Biochemist: The target is a GCN5 family acetyltransferase from Cyanophyceae: MQLRQANIDDIDFILSQERRDEYATFITLWSRDEHNKNITNPDKRYFIIENESGQPSGYVILSGLQSLNRSIELTRIVVTKPGSGYGKRVLPILIKMIFDEYKAHRLWLDVFEHNQRARYVYQTCGFKEEGVLREAVKQGDNYSSLVIMSILESEYYTANT

The starting binder is a nanobody: QVQLQESGGGLVQAGGSLRLSCAASGSGFVLYALGWYRQAPGKEREFVAAINPGDNTRYADSVKGRFTISRDNAKNTVYLQMNSLKPEDTAVYYCAVYLQGPLLDVYWGQGTQVTVSS

Computed backbone of the complex, before any changes:
Amino acid sequence: MQLRQANIDDIDFILSQERRDEYATFITLWSRDEHNKNITNPDKRYFIIENESGQPSGYVILSGLQSLNRSIELTRIVVTKPGSGYGKRVLPILIKMIFDEYKAHRLWLDVFEHNQRARYVYQTCGFKEEGVLREAVKQGDNYSSLVIMSILESEYYTANT
Amino acid sequence: QVQLQESGGGLVQAGGSLRLSCAASGSGFVLYALGWYRQAPGKEREFVAAINPGDNTRYADSVKGRFTISRDNAKNTVYLQMNSLKPEDTAVYYCAVYLQGPLLDVYWGQGTQVTVSS
């Protein structure tokens, strides 16, 4: 599998992945206009995940490419076949690209505090928990906290030398 | 990490009903997005129903009006009430918890067999 930079012709595919019934109760849908704006934003980068046959199998959004702090956010990863293992296989490929090609100092994400499975997955990829945004997201009548996780440049290259 | 245990499957005649249960271990259940998937022999696993923390629900077209997803936060359990069962509902039914970002993915239970005889 590989990552290729997306262009505006990929937006129909991206929208189709976001509009799937299984995601409709919990994904915040961006409009076509929002994706068009974001995919041309120099601070953001969209990628298509391609399987071994070159077929589109998901997409990735990064933010913070213009950061003077060299701090890149993993904003979204969506896979066409959830529960297939593709999401976990993409993370190491993405991490390598971000440090080796984009020369990041820091790669970071936020994740719901209660989502122990997601936190475990990111920990196995080398992310470390660094803080909590207390009750940052309203969900129904409840509020959820976000855990901030990151990998630093020095940690990546120490683990991969 | 969350562990999921499905139960309530079995053999039922067409037109009958079953209620599936899925017990989830771990804290924070009230905040989970949860669902049910199914897999018939020789077919890919398909979406059946989902419920979010606000109790908003979504159903596959093939089960609308017949199946109801619900949750009991006091028991950390999600249910699938299946009415008016048809032979084509025969499948292994999987409980799922959603990873809600940045990676959108799903974590599955072990599954429970539902067989609908004609």

How does it sit on the target?

Structural biologist: The structures are computer models, and all binding effects are predictions from scoring them, not measurements. Numbering is sequential along each chain, with no antibody scheme.

CDR3 makes most of the contact. Its P102 and L104 form backbone hydrogen bonds with target strand residue I77, while Y98 rests against target E22 and F26. CDR1 lies by target H114, and CDR2 reaches target D21, T25 and Q139.

Biochemist: What do Y98->L and L104->P do in CDR3?

Structural biologist: The variant ranks far lower than the start and has no reliable pose. Proline lacks the amide hydrogen that L104 can offer target I77, and leucine removes the ring beside target F26. Either loss could matter.

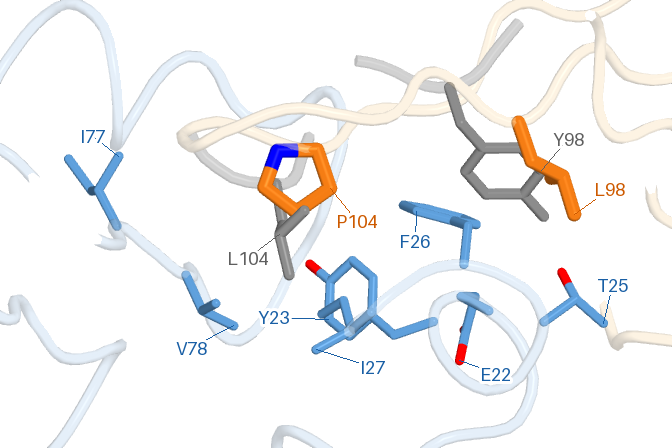
Binder edits Y98->L and L104->P near target E22, F26 and I77, with old side chains gray, new ones orange and target residues blue. In every panel, a dashed line is a polar contact in that particular model; only those that persist from model to model count as bonds in the text.

Biochemist: And L104->N with V106->Y?

Structural biologist: Computed binding goes down sharply, leaving the placement uncertain. L104 normally nestles among target Y23, I27 and V78, a greasy patch that probably suits polar asparagine poorly. Tyrosine also adds bulk where V106 meets target P82.

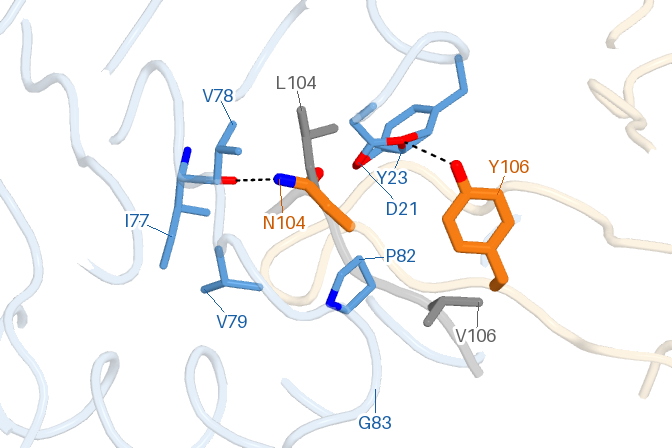
L104->N and V106->Y, with target Y23, I77, V78 and P82.

Biochemist: How about Y98->K with Y107->S?

Structural biologist: That is far inferior by the score, with no dependable pose. It removes the CDR3 rings lying against target E22 and F26 and against target R117. Lysine might complement E22's charge, but any such benefit fails to rescue the pair.

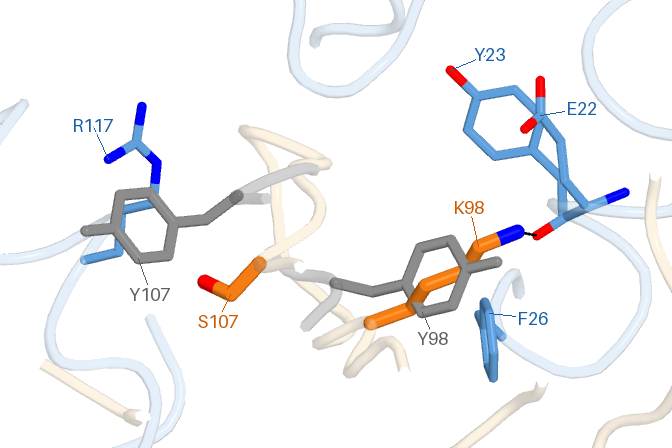
Y98->K and Y107->S, with target E22, F26 and R117.

Biochemist: What about Y32->I in CDR1 with L104->I?

Structural biologist: This variant ranks higher and becomes the baseline for further edits. I32 touches target H114, as tyrosine does. I104 keeps the backbone bond to target I77 and the hydrophobic contacts, adding target F26. Its different branching may fit the patch better, though neither edit is tested alone.

Elsewhere, binder L31's backbone hydrogen bond moves from target H114 to Q139, and binder Q100 gains one to target N115.

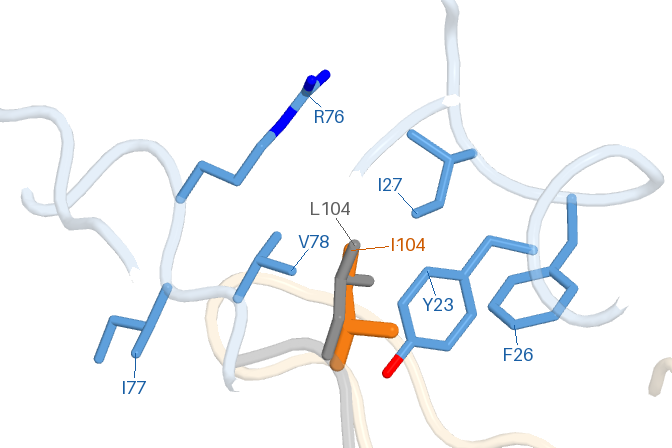
L104->I among target Y23, F26, I27 and V78.

Biochemist: What happens with P102->M and Y107->W?

Structural biologist: The modelled interaction gets much weaker, and no convincing arrangement emerges. Compact P102 fits against target L74, L109 and Y122, so flexible methionine may disturb the fit or the loop's shape. The larger ring beside target R117 could also contribute.

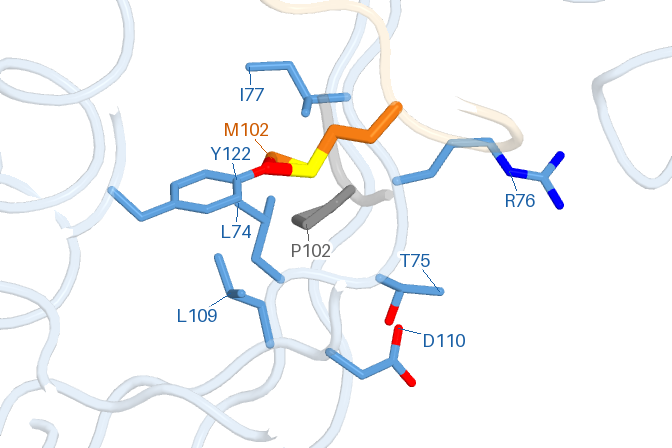
P102->M beside target L74, I77, L109 and Y122.

Biochemist: And P53->E in CDR2 with Y98->R?

Structural biologist: It ranks far worse than the baseline. Charges replace the proline touching target Q139 and the ring against target E22 and F26. Lost packing is plausible, but the new contacts cannot be read reliably.

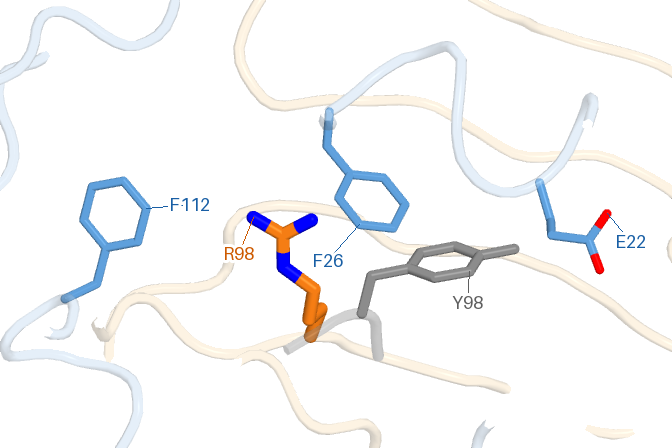
Y98->R overlaid on the baseline's pose, with target E22, F26 and F112.

Biochemist: How do Y98->F and Q100->E fare?

Structural biologist: Predicted binding goes down, and the pose is uncertain. Phenylalanine keeps the ring but drops the hydroxyl. Q100 in CDR3 lies against target F26 and F112, where a negative charge may be costly to bury.

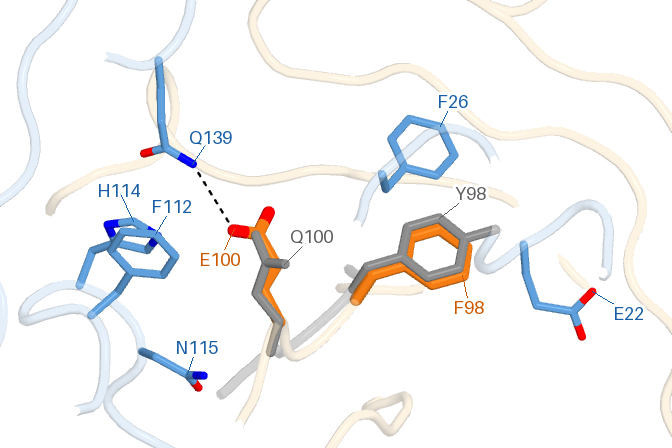
Y98->F and Q100->E, with target E22, F26, F112 and N115.

Biochemist: What does P53->I do alone?

Structural biologist: It ranks far lower, with no trustworthy placement, and here a single edit is responsible. Proline's constrained backbone may shape CDR2 against target Q139, or branched isoleucine may not fit there.

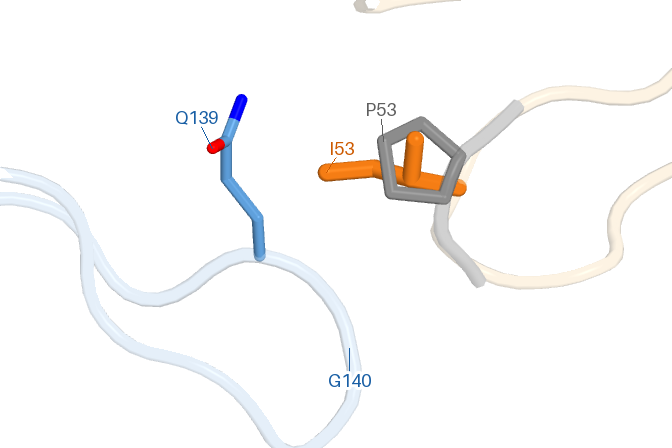
P53->I beside target Q139 and G140.

Biochemist: And P53->L with D105->G?

Structural biologist: By the score, that pair is far inferior, and its pose is unresolved. Besides replacing the proline beside target Q139, it removes the CDR3 side chain that hydrogen-bonds to target G83's backbone. Glycine may also loosen that loop.

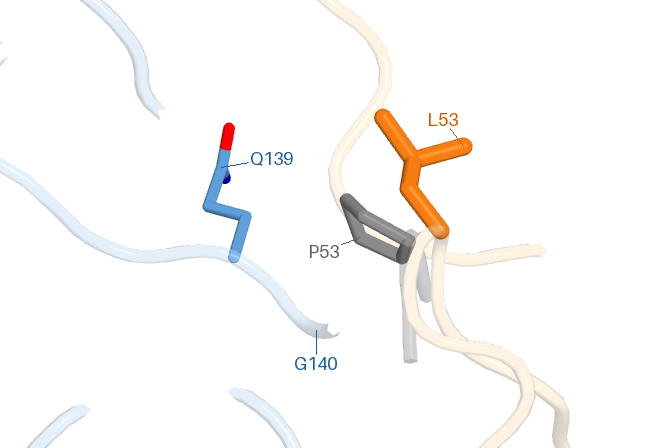
P53->L beside target Q139 and G140.

Biochemist: What about P102->L with L103->F?

Structural biologist: Computed binding goes down steeply, without a credible pose. In the baseline, P102 pairs with target I77's backbone, while L103 touches target I77 and G87 and makes a backbone hydrogen bond to target Y122. Both replacements remain hydrophobic, so size or loop geometry is the likelier problem.

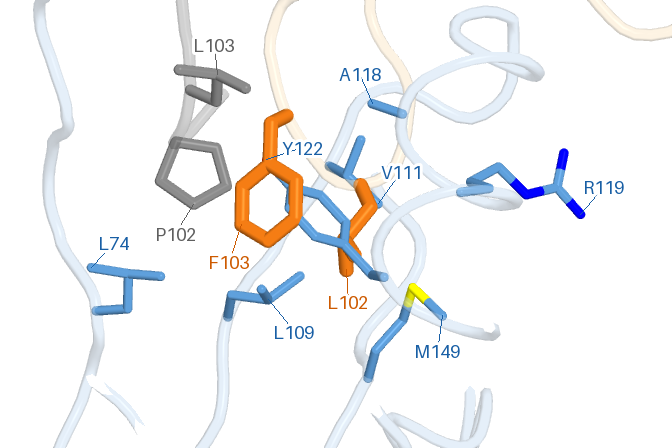
P102->L and L103->F overlaid on the baseline's pose, with target L74, L109 and Y122.

Biochemist: How does V30->T in CDR1 compare?

Structural biologist: It ranks about the same and is not kept. Valine touches target N142, whereas the similarly sized but polar threonine finds no lasting partner. Hydrogen bonds rearrange elsewhere, with binder S27 gaining one to target Q116 and binder Q100 losing its bond to target N115. The valine contact looks dispensable.

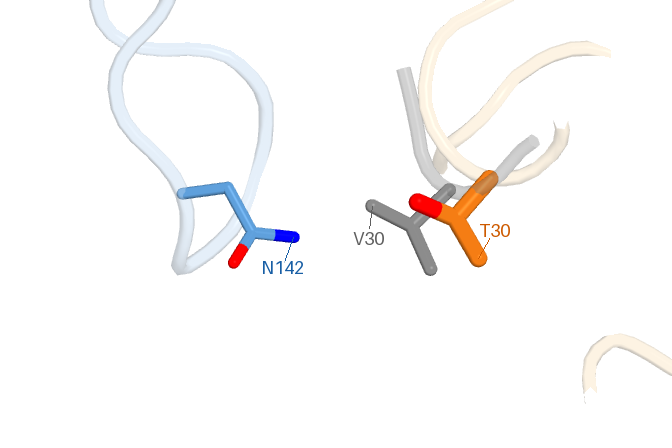
V30->T beside target N142.

Biochemist: And G28->T in CDR1 with Y98->W?

Structural biologist: The modelled interaction gets weaker, so the baseline stays. T28 gains contact with target H114, but W98 loses target E22 while retaining F26. Hydrogen bonds from binder N52 to target T25 and binder G101 to target Y122 also disappear. The bigger ring may shift the loops, though threonine's part cannot be separated.

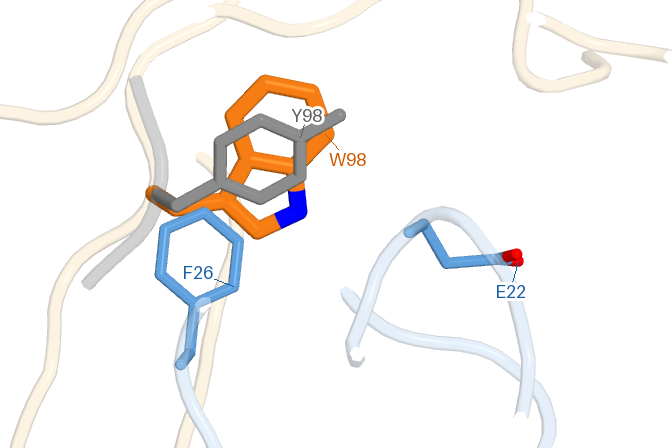
Y98->W beside target E22 and F26.

Biochemist: What does L99->D do in CDR3?

Structural biologist: It is superior by the score and is carried forward. Leucine rests against target N115 and R117, whereas aspartate hydrogen-bonds to N115. An acid plausibly suits this polar, positively charged spot better. Binder L103 also regains packing against target Y122, although binder Q100 and G101 lose backbone hydrogen bonds and I32 leaves target H114.

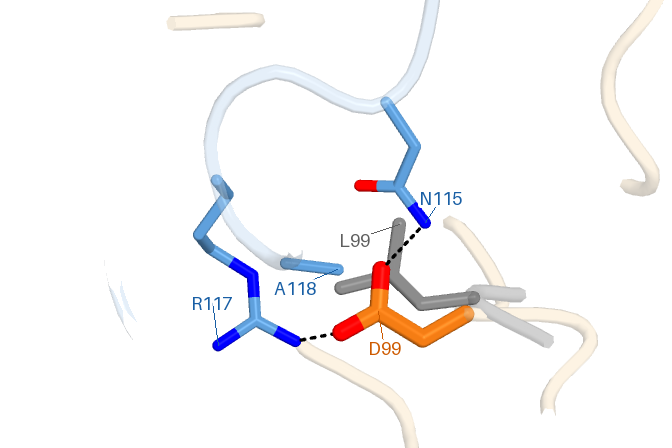
L99->D with target N115, R117 and A118.

Biochemist: How about G28->S with R58->K in CDR2?

Structural biologist: Computed binding goes up, and both edits join the baseline. Serine settles against target H114, which glycine only grazes. Lysine preserves arginine's salt bridge to target D21 and trades contact with target T25 for A24. Either adjustment could supply the gain.

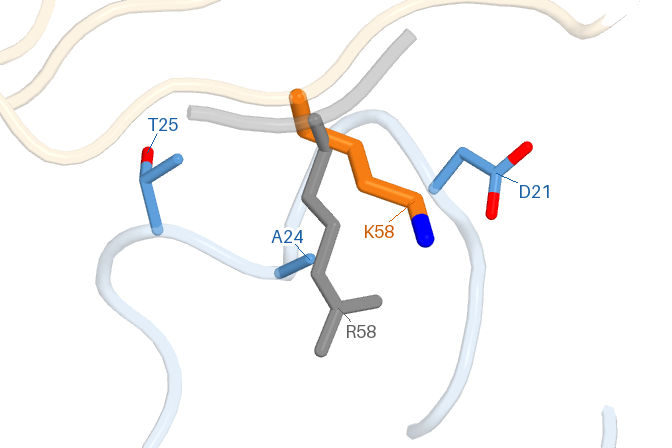
R58->K with target D21, A24 and T25.

Biochemist: And L31->F with P53->E?

Structural biologist: That variant ranks far worse and cannot be placed with confidence. L31 fits against target H114 and N142, where phenylalanine may be too bulky. However, losing the proline beside target Q139 might be enough by itself.

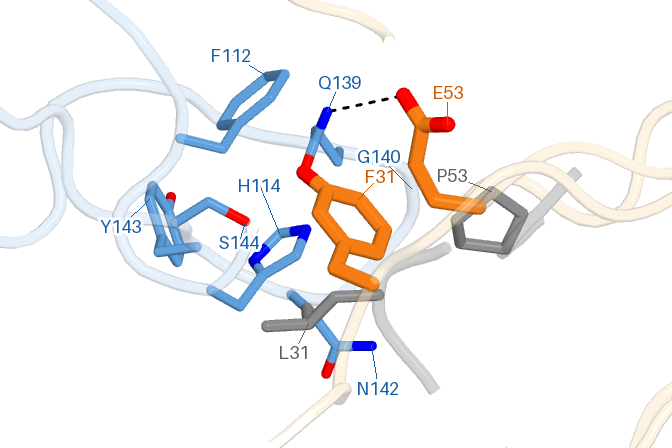
L31->F and P53->E, with target H114, Q139 and N142.

Biochemist: What about A33->N in CDR1?

Structural biologist: Predicted binding is essentially unchanged, so alanine stays. The longer asparagine reaches target F26, which alanine only brushes, and binder Q100 gains a hydrogen bond to target Q139. The contacts do not explain why these additions bring no benefit.

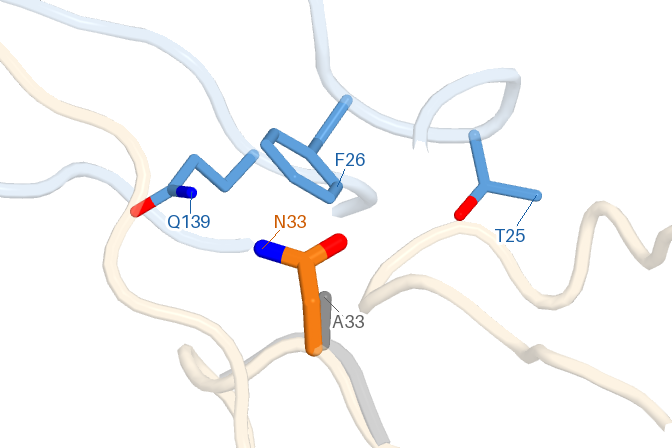
A33->N with target T25, F26 and Q139.

Biochemist: Which design is best overall?

Structural biologist: The one carrying G28->S, Y32->I, R58->K, L99->D and L104->I. It ranks far higher than the start, and its predicted interface is moderately confident. In that model, D99 also forms a salt bridge with target R117.

Its sequence is: QVQLQESGGGLVQAGGSLRLSCAASGSSFVLIALGWYRQAPGKEREFVAAINPGDNTKYADSVKGRFTISRDNAKNTVYLQMNSLKPEDTAVYYCAVYDQGPLIDVYWGQGTQVTVSS

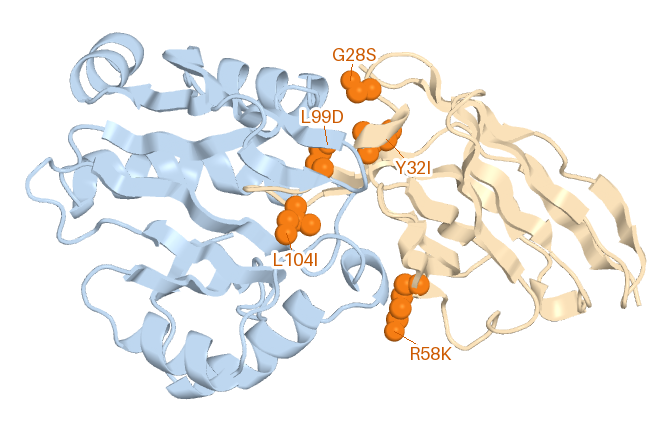
The whole final complex, with the target pale blue, the binder pale orange and side chains that differ from the start as orange spheres.

Biochemist: So what does this target want from a binder?

Structural biologist: The predictions favor a CDR3 whose backbone pairs with target I77, with proline at 102, leucine at 103 and a branched hydrophobic side chain at 104 against target Y23, F26, I27 and V78. They favor tyrosine at 98 beside target E22 and F26, and aspartate at 99 facing target N115 and R117. Around that core, the preferred design has proline at 53, a positive charge at 58 for target D21, and serine at 28 against target H114.

They disfavor variants that replace binder P53 or Y98, enlarge P102, or put proline or asparagine at 104. Single edits support P53 and D99 directly, while the other preferences rest on paired edits and modelled contacts and are less certain.